The target is a Kazal-like domain-containing protein from Timema.

Target sequence (residues written without a prefix): MLSSSLCRGEGCPEICPSVWQPLCAGVGGVETRTFSNMCQMVAHNCNQEAALVKIKDGVCDKDIQT

Starting antibody Fv (heavy chain H:, light chain L:, each numbered sequentially): VH: EVQLVESGGGLVQPGGSLRLSCATSGYTFSSYGIHWMRQAPGKGLEWVAGIDLRKDTISHNQRFMDRFTISVDKSTSTAYMQMNSLRAEDTAVYYCARDYPSGKGYYFRRLDVWGQGTLVTVSS VL: DIQMTQSPSSLSASVGDRVTITCRASQDIDFRLNWYQQKPGKAPKLLIYYTFFLQSGVPSRFSGSGSGTDYTLTISSLQPEDFATYYCQQVYSSPYTFGQGTKVEIK

A model of the two together, with the target as the first chain:
């Protein structure tokens, strides 16, 4: 369920392009999750009232197959 | 069902005045912004001014602010642009458009619904 | 004022072509860049906002990318209804300036 501090769906984006340009995001330099692109991270932060920031391009270390 | 309809355009002599109206319907007027743009024949889009009705703040292109002023009437959900001291170069189609409200922590300003435009012709 | 420069000013393309239009800002606009489509005699239509996000009802063949001063609109497979003029607009700071437009024509 998406969460919003505004009226339902107001102001937060709903549609991102299907583009694979992954980035690893987190808080305080700690890797939290991989996003498929910047649009997905921005949408997540808006809808979930989160403050993730890009740590690096590419997938987070925890999401790499070994 | 969100609609914006411009009116008040027409033929005017140089030095004259016109008042454009932007009648809105289908949404909560006071929760959004309204912006005015213009487009001279065969030319590109130019931003003129805007108002954020939640914050009651006006932004203006300084090129026009001495001659063009914007206002609203919340009771009729209508925006206005008063144009004075008109010149030939002010000949254009004038559009109003709705500015989408910002999301939490993010400002996703965008002109999501436009009116059809009203033509202003300044000619002697 | 932030100046927006689109390139090319016009292009000719065939149905099915991949089309790329660029928009350069005179300063960093931090993703606050919108794209509009305009057909002759019609009002502009919002396609993409905040660099990436598709407006509701816009076909997925449209996509946006970029950062800083350089932004791109891509049409992955041009359709007959996509022949139009495209404008970028920065919404970082007032005055919220448009690019000069890019006309996409039939080859």
């Amino acid at each position: 369920m998406l969460s919003s501090s505004l009226c339902r769906g107001e102001g937060c984006p709903e549609i991102c392009p299907s583009v694979w340009q992954p980035l690893c995001a987190g808080v305080g330099g700690v890797e939290t999750r991989t996003f498929s692109n910047m649009c997905q991270m921005v949408a997540h932060n808006c809808n979930q009232e989160a403050a993730l920031v890009k740590i690096k391009d590419g997938v987070c270390d925890k999401d790499i197959q070994t | 069902e969100v609609q914006l309809v411009e009116s008040g355009g027409g033929l005017v002599q140089p030095g004259g005045s016109l008042r454009l109206s932007c009648a809105t319907s289908g949404y909560t007027f006071s929760s959004y912004g309204i912006h005015w743009m213009r487009q001279a024949p065969g030319k590109g889009l130019e931003w003129v001014a805007g108002i954020d009705l939640r914050k009651d703040t006006i932004s203006h292109n300084q090129r026009f602010m001495d001659r063009f002023t914007i206002s609203v009437d919340k009771s009729t959900s209508t925006a206005y642009m008063q144009m004075n001291s008109l010149r030939a170069e002010d000949t254009a189609v004038y559009y109003c458009a709705r500015d989408y409200p910002s999301g939490k922590g993010y400002y996703f300003r965008r002109l999501d619904v436009w009116g059809q435009g009203t033509l202003v012709t300044v000619s002697s | 004022d932030i100046q927006m420069t689109q390139s090319p000013s016009s292009l000719s393309a065939s149905v099915g072509d991949r089309v790329t239009i660029t928009c350069r800002a005179s300063q960093d606009i931090d993703f606050r860049l919108n794209w509009y489509q305009q057909k002759p005699g019609k009002a502009p239509k919002l396609l993409i906002y905040y660099t990436f996000f598709l407006q509701s009802g816009v076909p997925s063949r449209f996509s946006g990318s970029g950062s800083g001063t350089d932004y791109t609109l891509t049409i992955s497979s041009l359709q007959p209804e996509d022949f139009a003029t495209y404008y970028c607009q920065q919404v970082y700071s007032s005055p919220y300036t448009f690019g000069q437009g890019t006309k996409v024509e039939i080859k």

All structures and binding outcomes here are computed predictions, not experimental measurements.

## Variant 1

H:R110→M/L:Y50→N removes a charge from CDR-H3 and an aromatic ring from CDR-L2. The starting design, which serves as the first reference, has no reliable pose, so neither residue has known contacts. Compared with it, the pair is predicted to reduce affinity. The variant cannot be placed reliably either, leaving the decline unexplained.

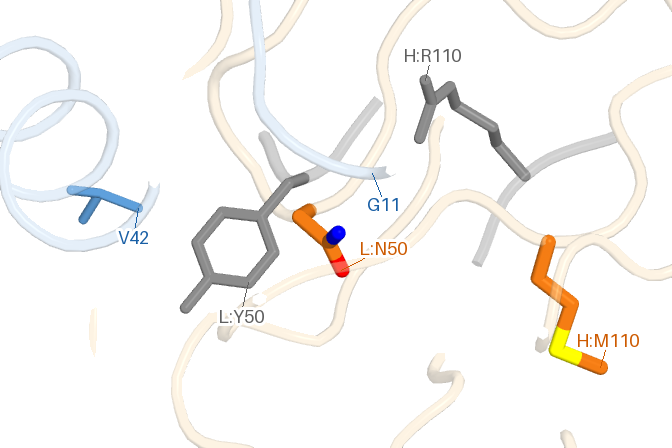
H:R110→M and L:Y50→N near target G11 and V42, with old side chains gray, new ones orange and target residues blue. In every panel, a dashed line is a polar contact in that particular model; the text follows the consensus of the predictions, so the two can differ.

## Variant 2

L:F52→W/L:S56→R changes two CDR-L2 residues, again with no known contacts. The edits strengthen predicted binding, and both enter the reference. A defined pose emerges, with L:W52 against P17 in the target's loop and M38, C39 and V42 in its helix. L:R56 makes no consistent contact, so the larger ring on this nonpolar patch is the likelier contributor, though it is not tested alone.

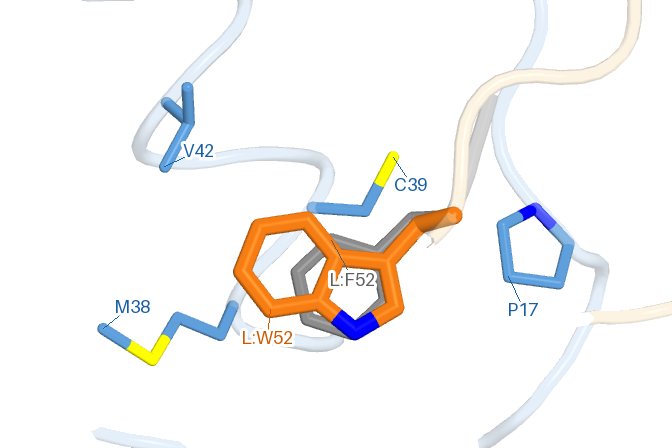
L:F52→W with target P17, M38, C39 and V42.

## Variant 3

L:F53→L replaces a CDR-L2 ring that touches P13, C16, C39, V42 and A43. For this variant, predicted affinity declines sharply. The pose becomes unreliable. Leucine is hydrophobic too, but probably lacks the broad face needed to bridge loop and helix.

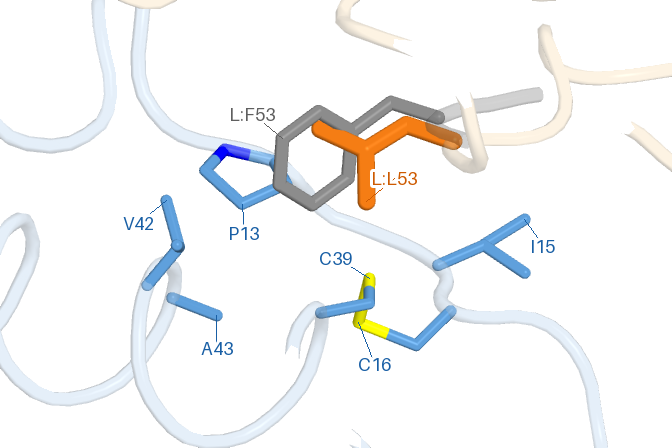
L:F53→L with target P13, C16, C39, V42 and A43.

## Variant 4

H:R110→K/L:F53→V changes an arginine that grazes G11, along with the same bridging ring. Introduce these and the result is a large decline in predicted binding. No dependable pose remains. Valine covers even less than leucine, which could explain the loss without any effect from the lysine.

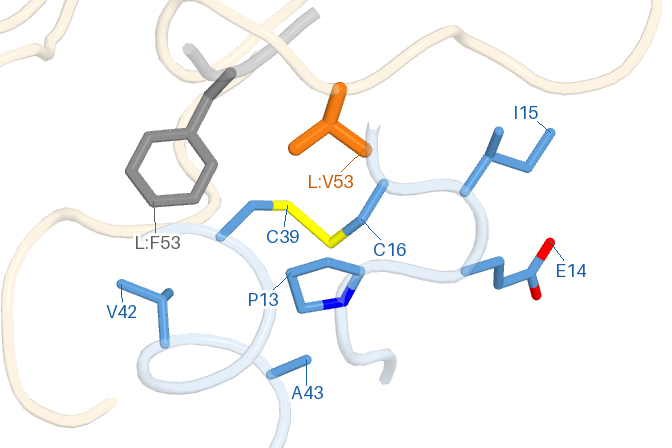
L:F53→V with target P13, C16, C39, V42 and A43.

## Variant 5

H:F108→Y adds a hydroxyl to a CDR-H3 ring resting on P13, V42 and C46. In predicted binding, this is a step backward from the reference. The pose is no longer well defined. The nonpolar site may offer the hydroxyl neither room nor a hydrogen-bond partner.

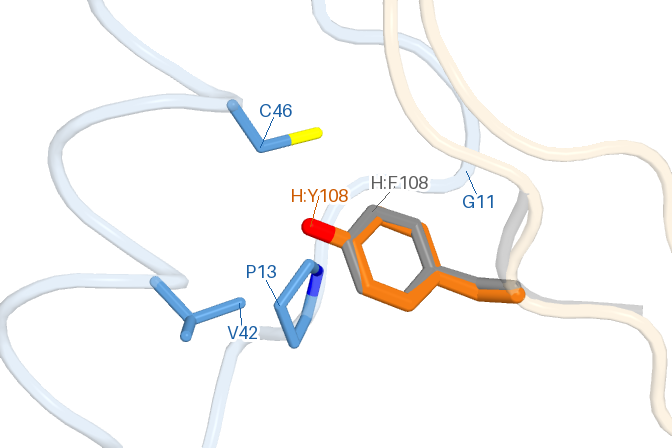
H:F108→Y with target P13, V42 and C46.

## Variant 6

L:L54→F/L:P95→S changes a CDR-L2 leucine that touches I15 and forms a backbone-to-backbone hydrogen bond with it, plus a CDR-L3 proline with no lasting contact. The pair is predicted to enhance affinity and is carried forward. L:F54 keeps the bond and extends its packing to C16 and P17, while L:S95 does not engage. Wider coverage of the loop plausibly helps, but the edits are not separated.

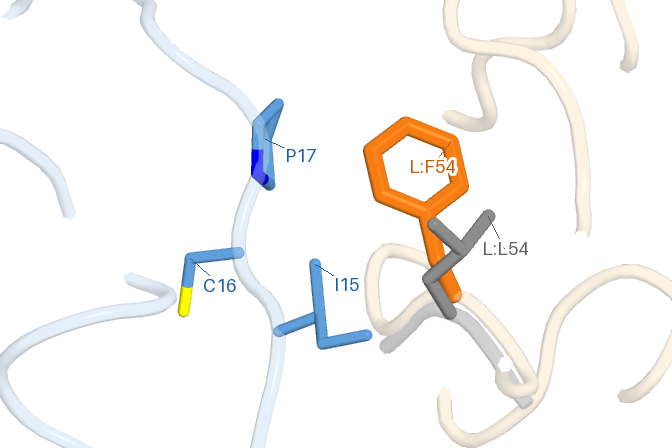
L:L54→F with target I15, C16 and P17.

## Variant 7

H:F108→I/H:R110→L replaces the ring on P13, V42 and C46 and the arginine, which now hydrogen-bonds to the G11 backbone. Together they greatly weaken predicted binding. The binder loses its defined pose. Isoleucine lacks a flat face and leucine's side chain cannot donate a hydrogen bond, so either could be responsible.

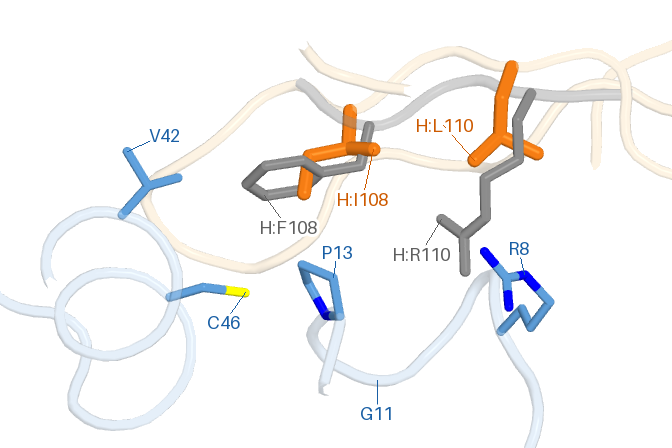
H:F108→I and H:R110→L with target G11, P13, V42 and C46.

## Variant 8

H:F108→I/L:Y50→E replaces two rings, the first on P13, V42 and C46 and the second on V42. Predicted affinity falls steeply. The pose is again uncertain. Stripping both rings from V42 and putting a charge beside this nonpolar residue may each be costly.

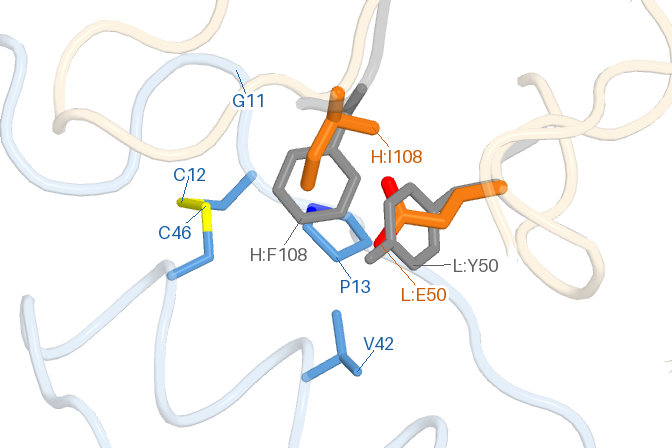
H:F108→I and L:Y50→E with target P13, V42 and C46.

## Variant 9

H:K104→P/L:R32→F/L:F54→L alters three loops. In CDR-H3, H:K104 touches C12, C46 and E49 and forms a salt bridge with E49. L:R32 in CDR-L1 has no regular contact, and L:F54 covers I15 to P17 while bonding to the I15 backbone. Making all three edits brings a large decline in predicted binding. No trustworthy pose is left. Proline cannot form the salt bridge and may distort CDR-H3, while leucine covered less of the target earlier, but their shares are unknown.

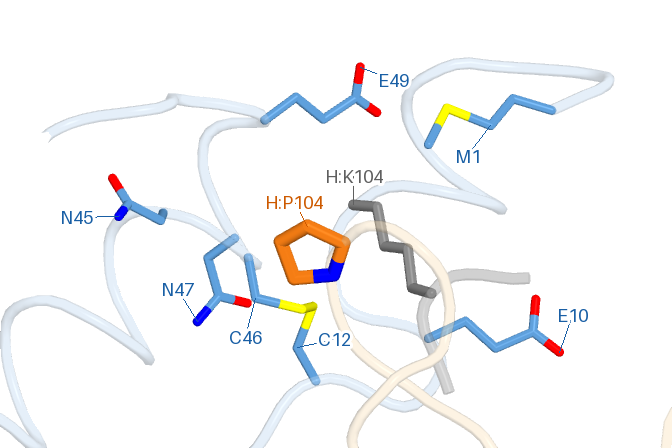
H:K104→P with target C12, C46 and E49, the variant laid onto the earlier design's pose.

## Variant 10

L:F53→L returns on the current reference, where the ring still touches P13, C16, C39, V42 and A43. In predicted binding, it is a long step backward. The pose is lost as before, suggesting that the neighboring L:F54 cannot substitute for a ring here.

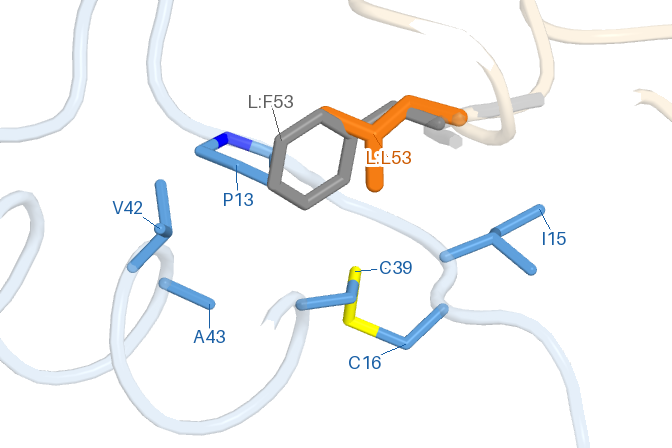
L:F53→L with target P13, C16, C39, V42 and A43.

## Variant 11

H:G105→H adds a side chain where CDR-H3 only brushes G11. This edit is predicted to enhance affinity greatly and joins the reference. H:H105 hydrogen-bonds to the E10 backbone and lies against C12 and C46. The pose shifts, bringing H:P101 onto G11 and breaking the H:R110 bond to G11. Histidine probably suits the site because one ring supplies both a polar bond and a packing surface.

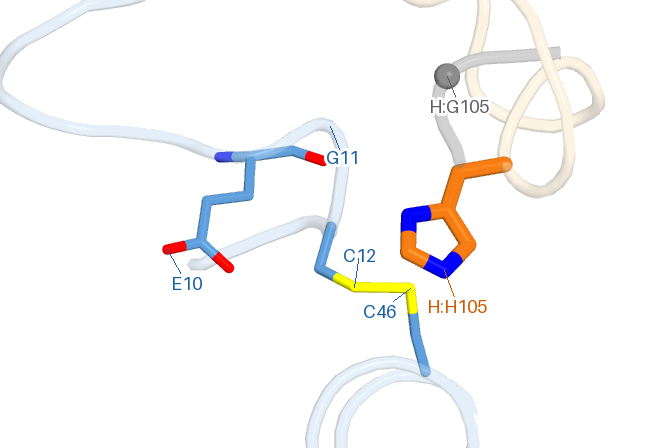
H:G105→H with target E10, G11, C12 and C46, the old binder laid onto the new pose.

## Variant 12

H:P101→Y replaces the CDR-H3 proline resting on G11. The effect on predicted binding is to weaken it greatly. The tyrosine finds no steady contact, and H:H105 loses its bond to E10. Proline's rigidity may hold CDR-H3 in the shape that bond requires.

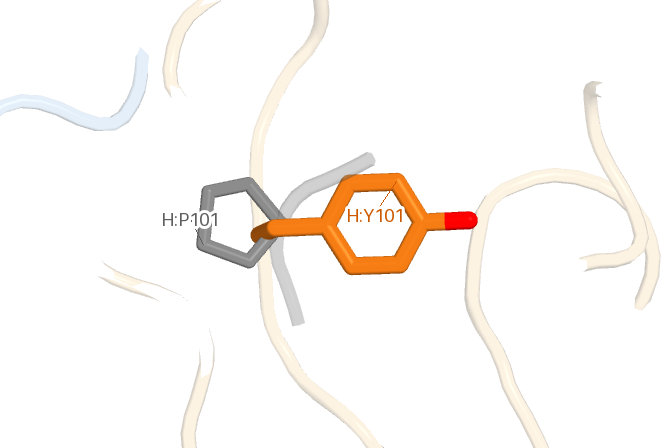
H:P101→Y, the old binder laid onto the new pose, with no target residue close enough to draw.

## Variant 13

H:R54→K/H:D99→E/L:Y49→I makes conservative swaps in CDR-H2 and CDR-H3, at positions without stable contacts, and replaces a framework tyrosine touching P13. Predicted affinity improves, and the reference takes all three edits. L:I49 still touches P13, the two new heavy-chain residues remain unengaged, and H:R110 regains its bond to G11. A subtle adjustment of CDR-H3 is possible, but the contacts single out no edit.

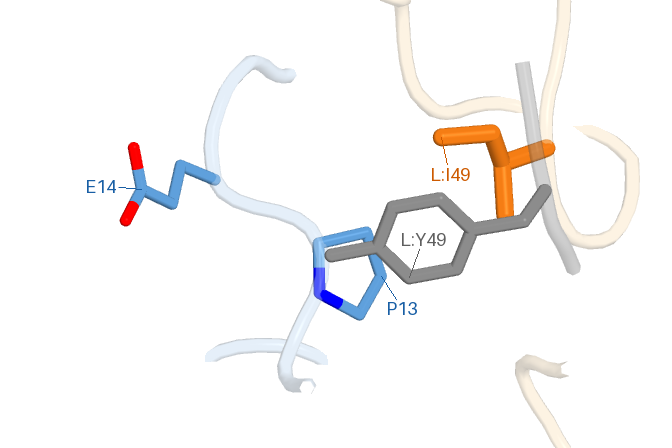
L:Y49→I with target P13 and E14.

## Variant 14

L:F31→T/L:F54→P replaces a CDR-L1 ring on M38 and the ring covering I15 to P17, whose backbone bonds to I15. Introducing them gives a large drop in predicted binding. L:T31 no longer holds M38, and L:I49 leaves P13. L:P54 keeps its packing partners but loses the hydrogen bond, as expected for a residue with no backbone NH. Any of these losses could contribute.

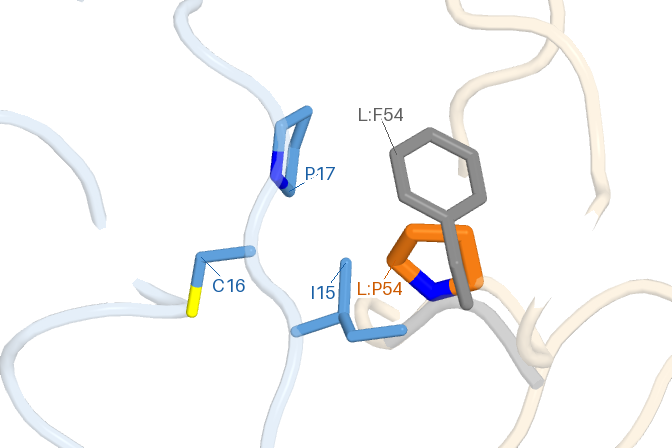
L:F54→P with target I15, C16 and P17.

## Variant 15

H:Y100→H/L:W52→Y shrinks two rings. H:Y100 in CDR-H3 packs against G11 and hydrogen-bonds to its backbone, while L:W52 covers M38, C39 and V42. In predicted binding, the pair is a step down from the reference. H:H100 keeps the packing but loses the bond, and L:Y52 loses V42. Both replacements seem to have too little reach.

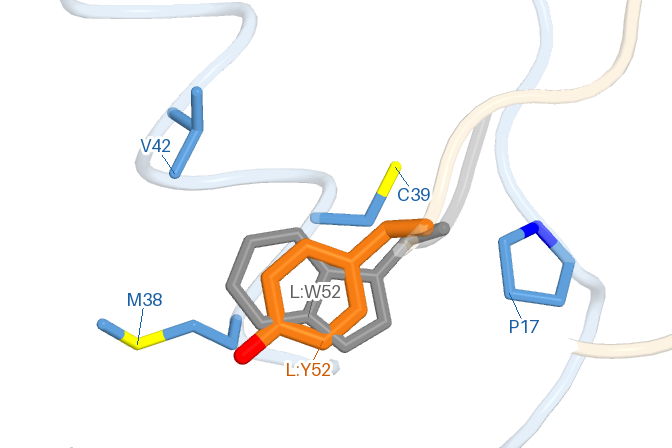
L:W52→Y with target P17, M38, C39 and V42.

## Variant 16

H:Y100→T/L:F53→W shortens the residue bonded to G11 and enlarges the ring on P13, C16, C39, V42 and A43. The combination is predicted to reduce affinity greatly. L:W53 keeps those partners and adds packing and a hydrogen bond to I15, and L:R56 gains a salt bridge with E14. However, H:T100 disengages, H:P101 leaves G11, and H:H105 loses G9 and its bond to E10. The CDR-H3 losses apparently outweigh the gains, though tryptophan's own effect is unknown.

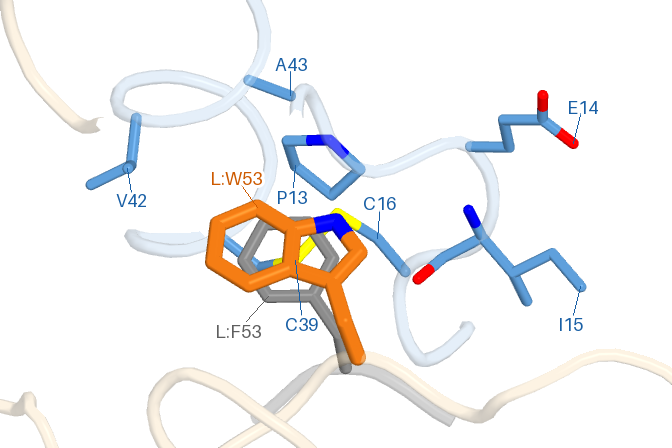
L:F53→W with target P13, I15, C16, C39, V42 and A43.

## Variant 17

L:Y50→L swaps the ring on V42 for a branched side chain. This weakens predicted binding substantially. Leucine only skims V42, and the pose shifts. L:R56 pairs with E14, but the H:K104 salt bridge and the contacts of H:P101 with G11 and H:H105 with G9 disappear. The tyrosine probably helps set the orientation of the whole binder.

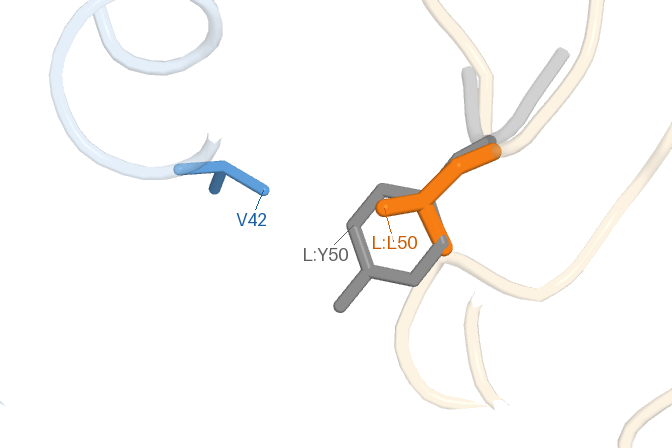
L:Y50→L with target V42.

## Variant 18

H:K104→N/L:Y50→I replaces the lysine paired with E49 and the tyrosine on V42. For this variant, predicted affinity declines sharply. Neither new residue makes a lasting contact, and H:H105 loses G9, C12 and its bond to E10, although L:R56 again pairs with E14. Asparagine is short and uncharged, and isoleucine likely shares leucine's shortcoming, so both edits may matter.

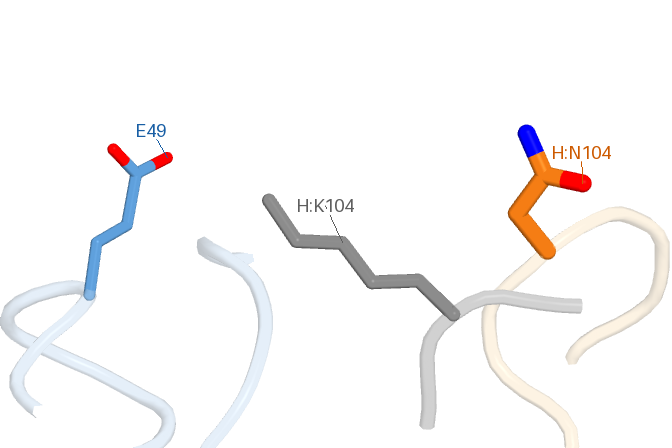
H:K104→N with target E49.

## Best design

Variant 13 is the best overall, with a confidently modelled interface and far stronger predicted binding than the start. It carries H:R54→K/H:D99→E/H:G105→H and L:Y49→I/L:F52→W/L:L54→F/L:S56→R/L:P95→S.

Final sequence: VH: EVQLVESGGGLVQPGGSLRLSCATSGYTFSSYGIHWMRQAPGKGLEWVAGIDLKKDTISHNQRFMDRFTISVDKSTSTAYMQMNSLRAEDTAVYYCAREYPSGKHYYFRRLDVWGQGTLVTVSS VL: DIQMTQSPSSLSASVGDRVTITCRASQDIDFRLNWYQQKPGKAPKLLIIYTWFFQRGVPSRFSGSGSGTDYTLTISSLQPEDFATYYCQQVYSSSYTFGQGTKVEIK

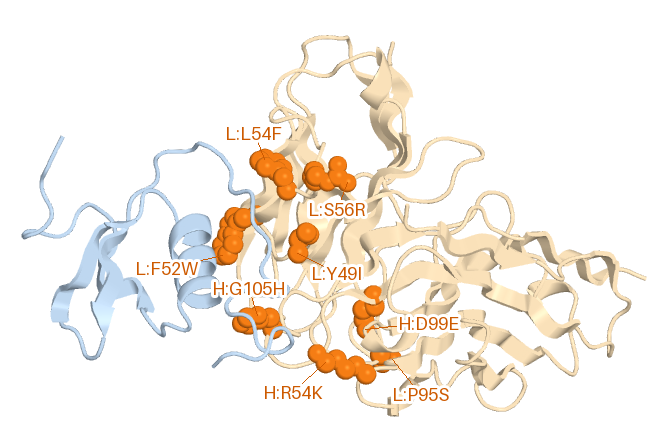
The whole final complex, with the target pale blue, the binder pale orange and side chains that differ from the start as orange spheres.

## What the target wants

The predictions favor aromatic rings over the nonpolar surface where the target's P13 to P17 loop meets its M38 to C46 helix. L:F53 and H:F108 bridge the two, L:Y50 and L:W52 cover the helix, and L:F54 lies along the loop with its backbone free to bond to I15. L:F31 on M38 and L:I49 on P13 add hydrophobic contacts.

At the G9 to C12 stretch, the predictions favor CDR-H3 side chains that can hydrogen-bond to the target's backbone: H:Y100, H:R110 and especially H:H105, the clearest gain from a single edit. The rigid H:P101 appears to support them, and H:K104 supplies a positive charge for E49.

The edits to avoid, on the evidence of single changes, are leucine at L:Y50 or L:F53, a hydroxyl on H:F108 and tyrosine at H:P101. Combined edits also argue against proline at L:F54 and shorter side chains at H:Y100 or H:K104. A salt bridge to E14 looks like poor compensation for lost CDR-H3 contacts, since every variant that makes this trade is predicted to bind far more weakly.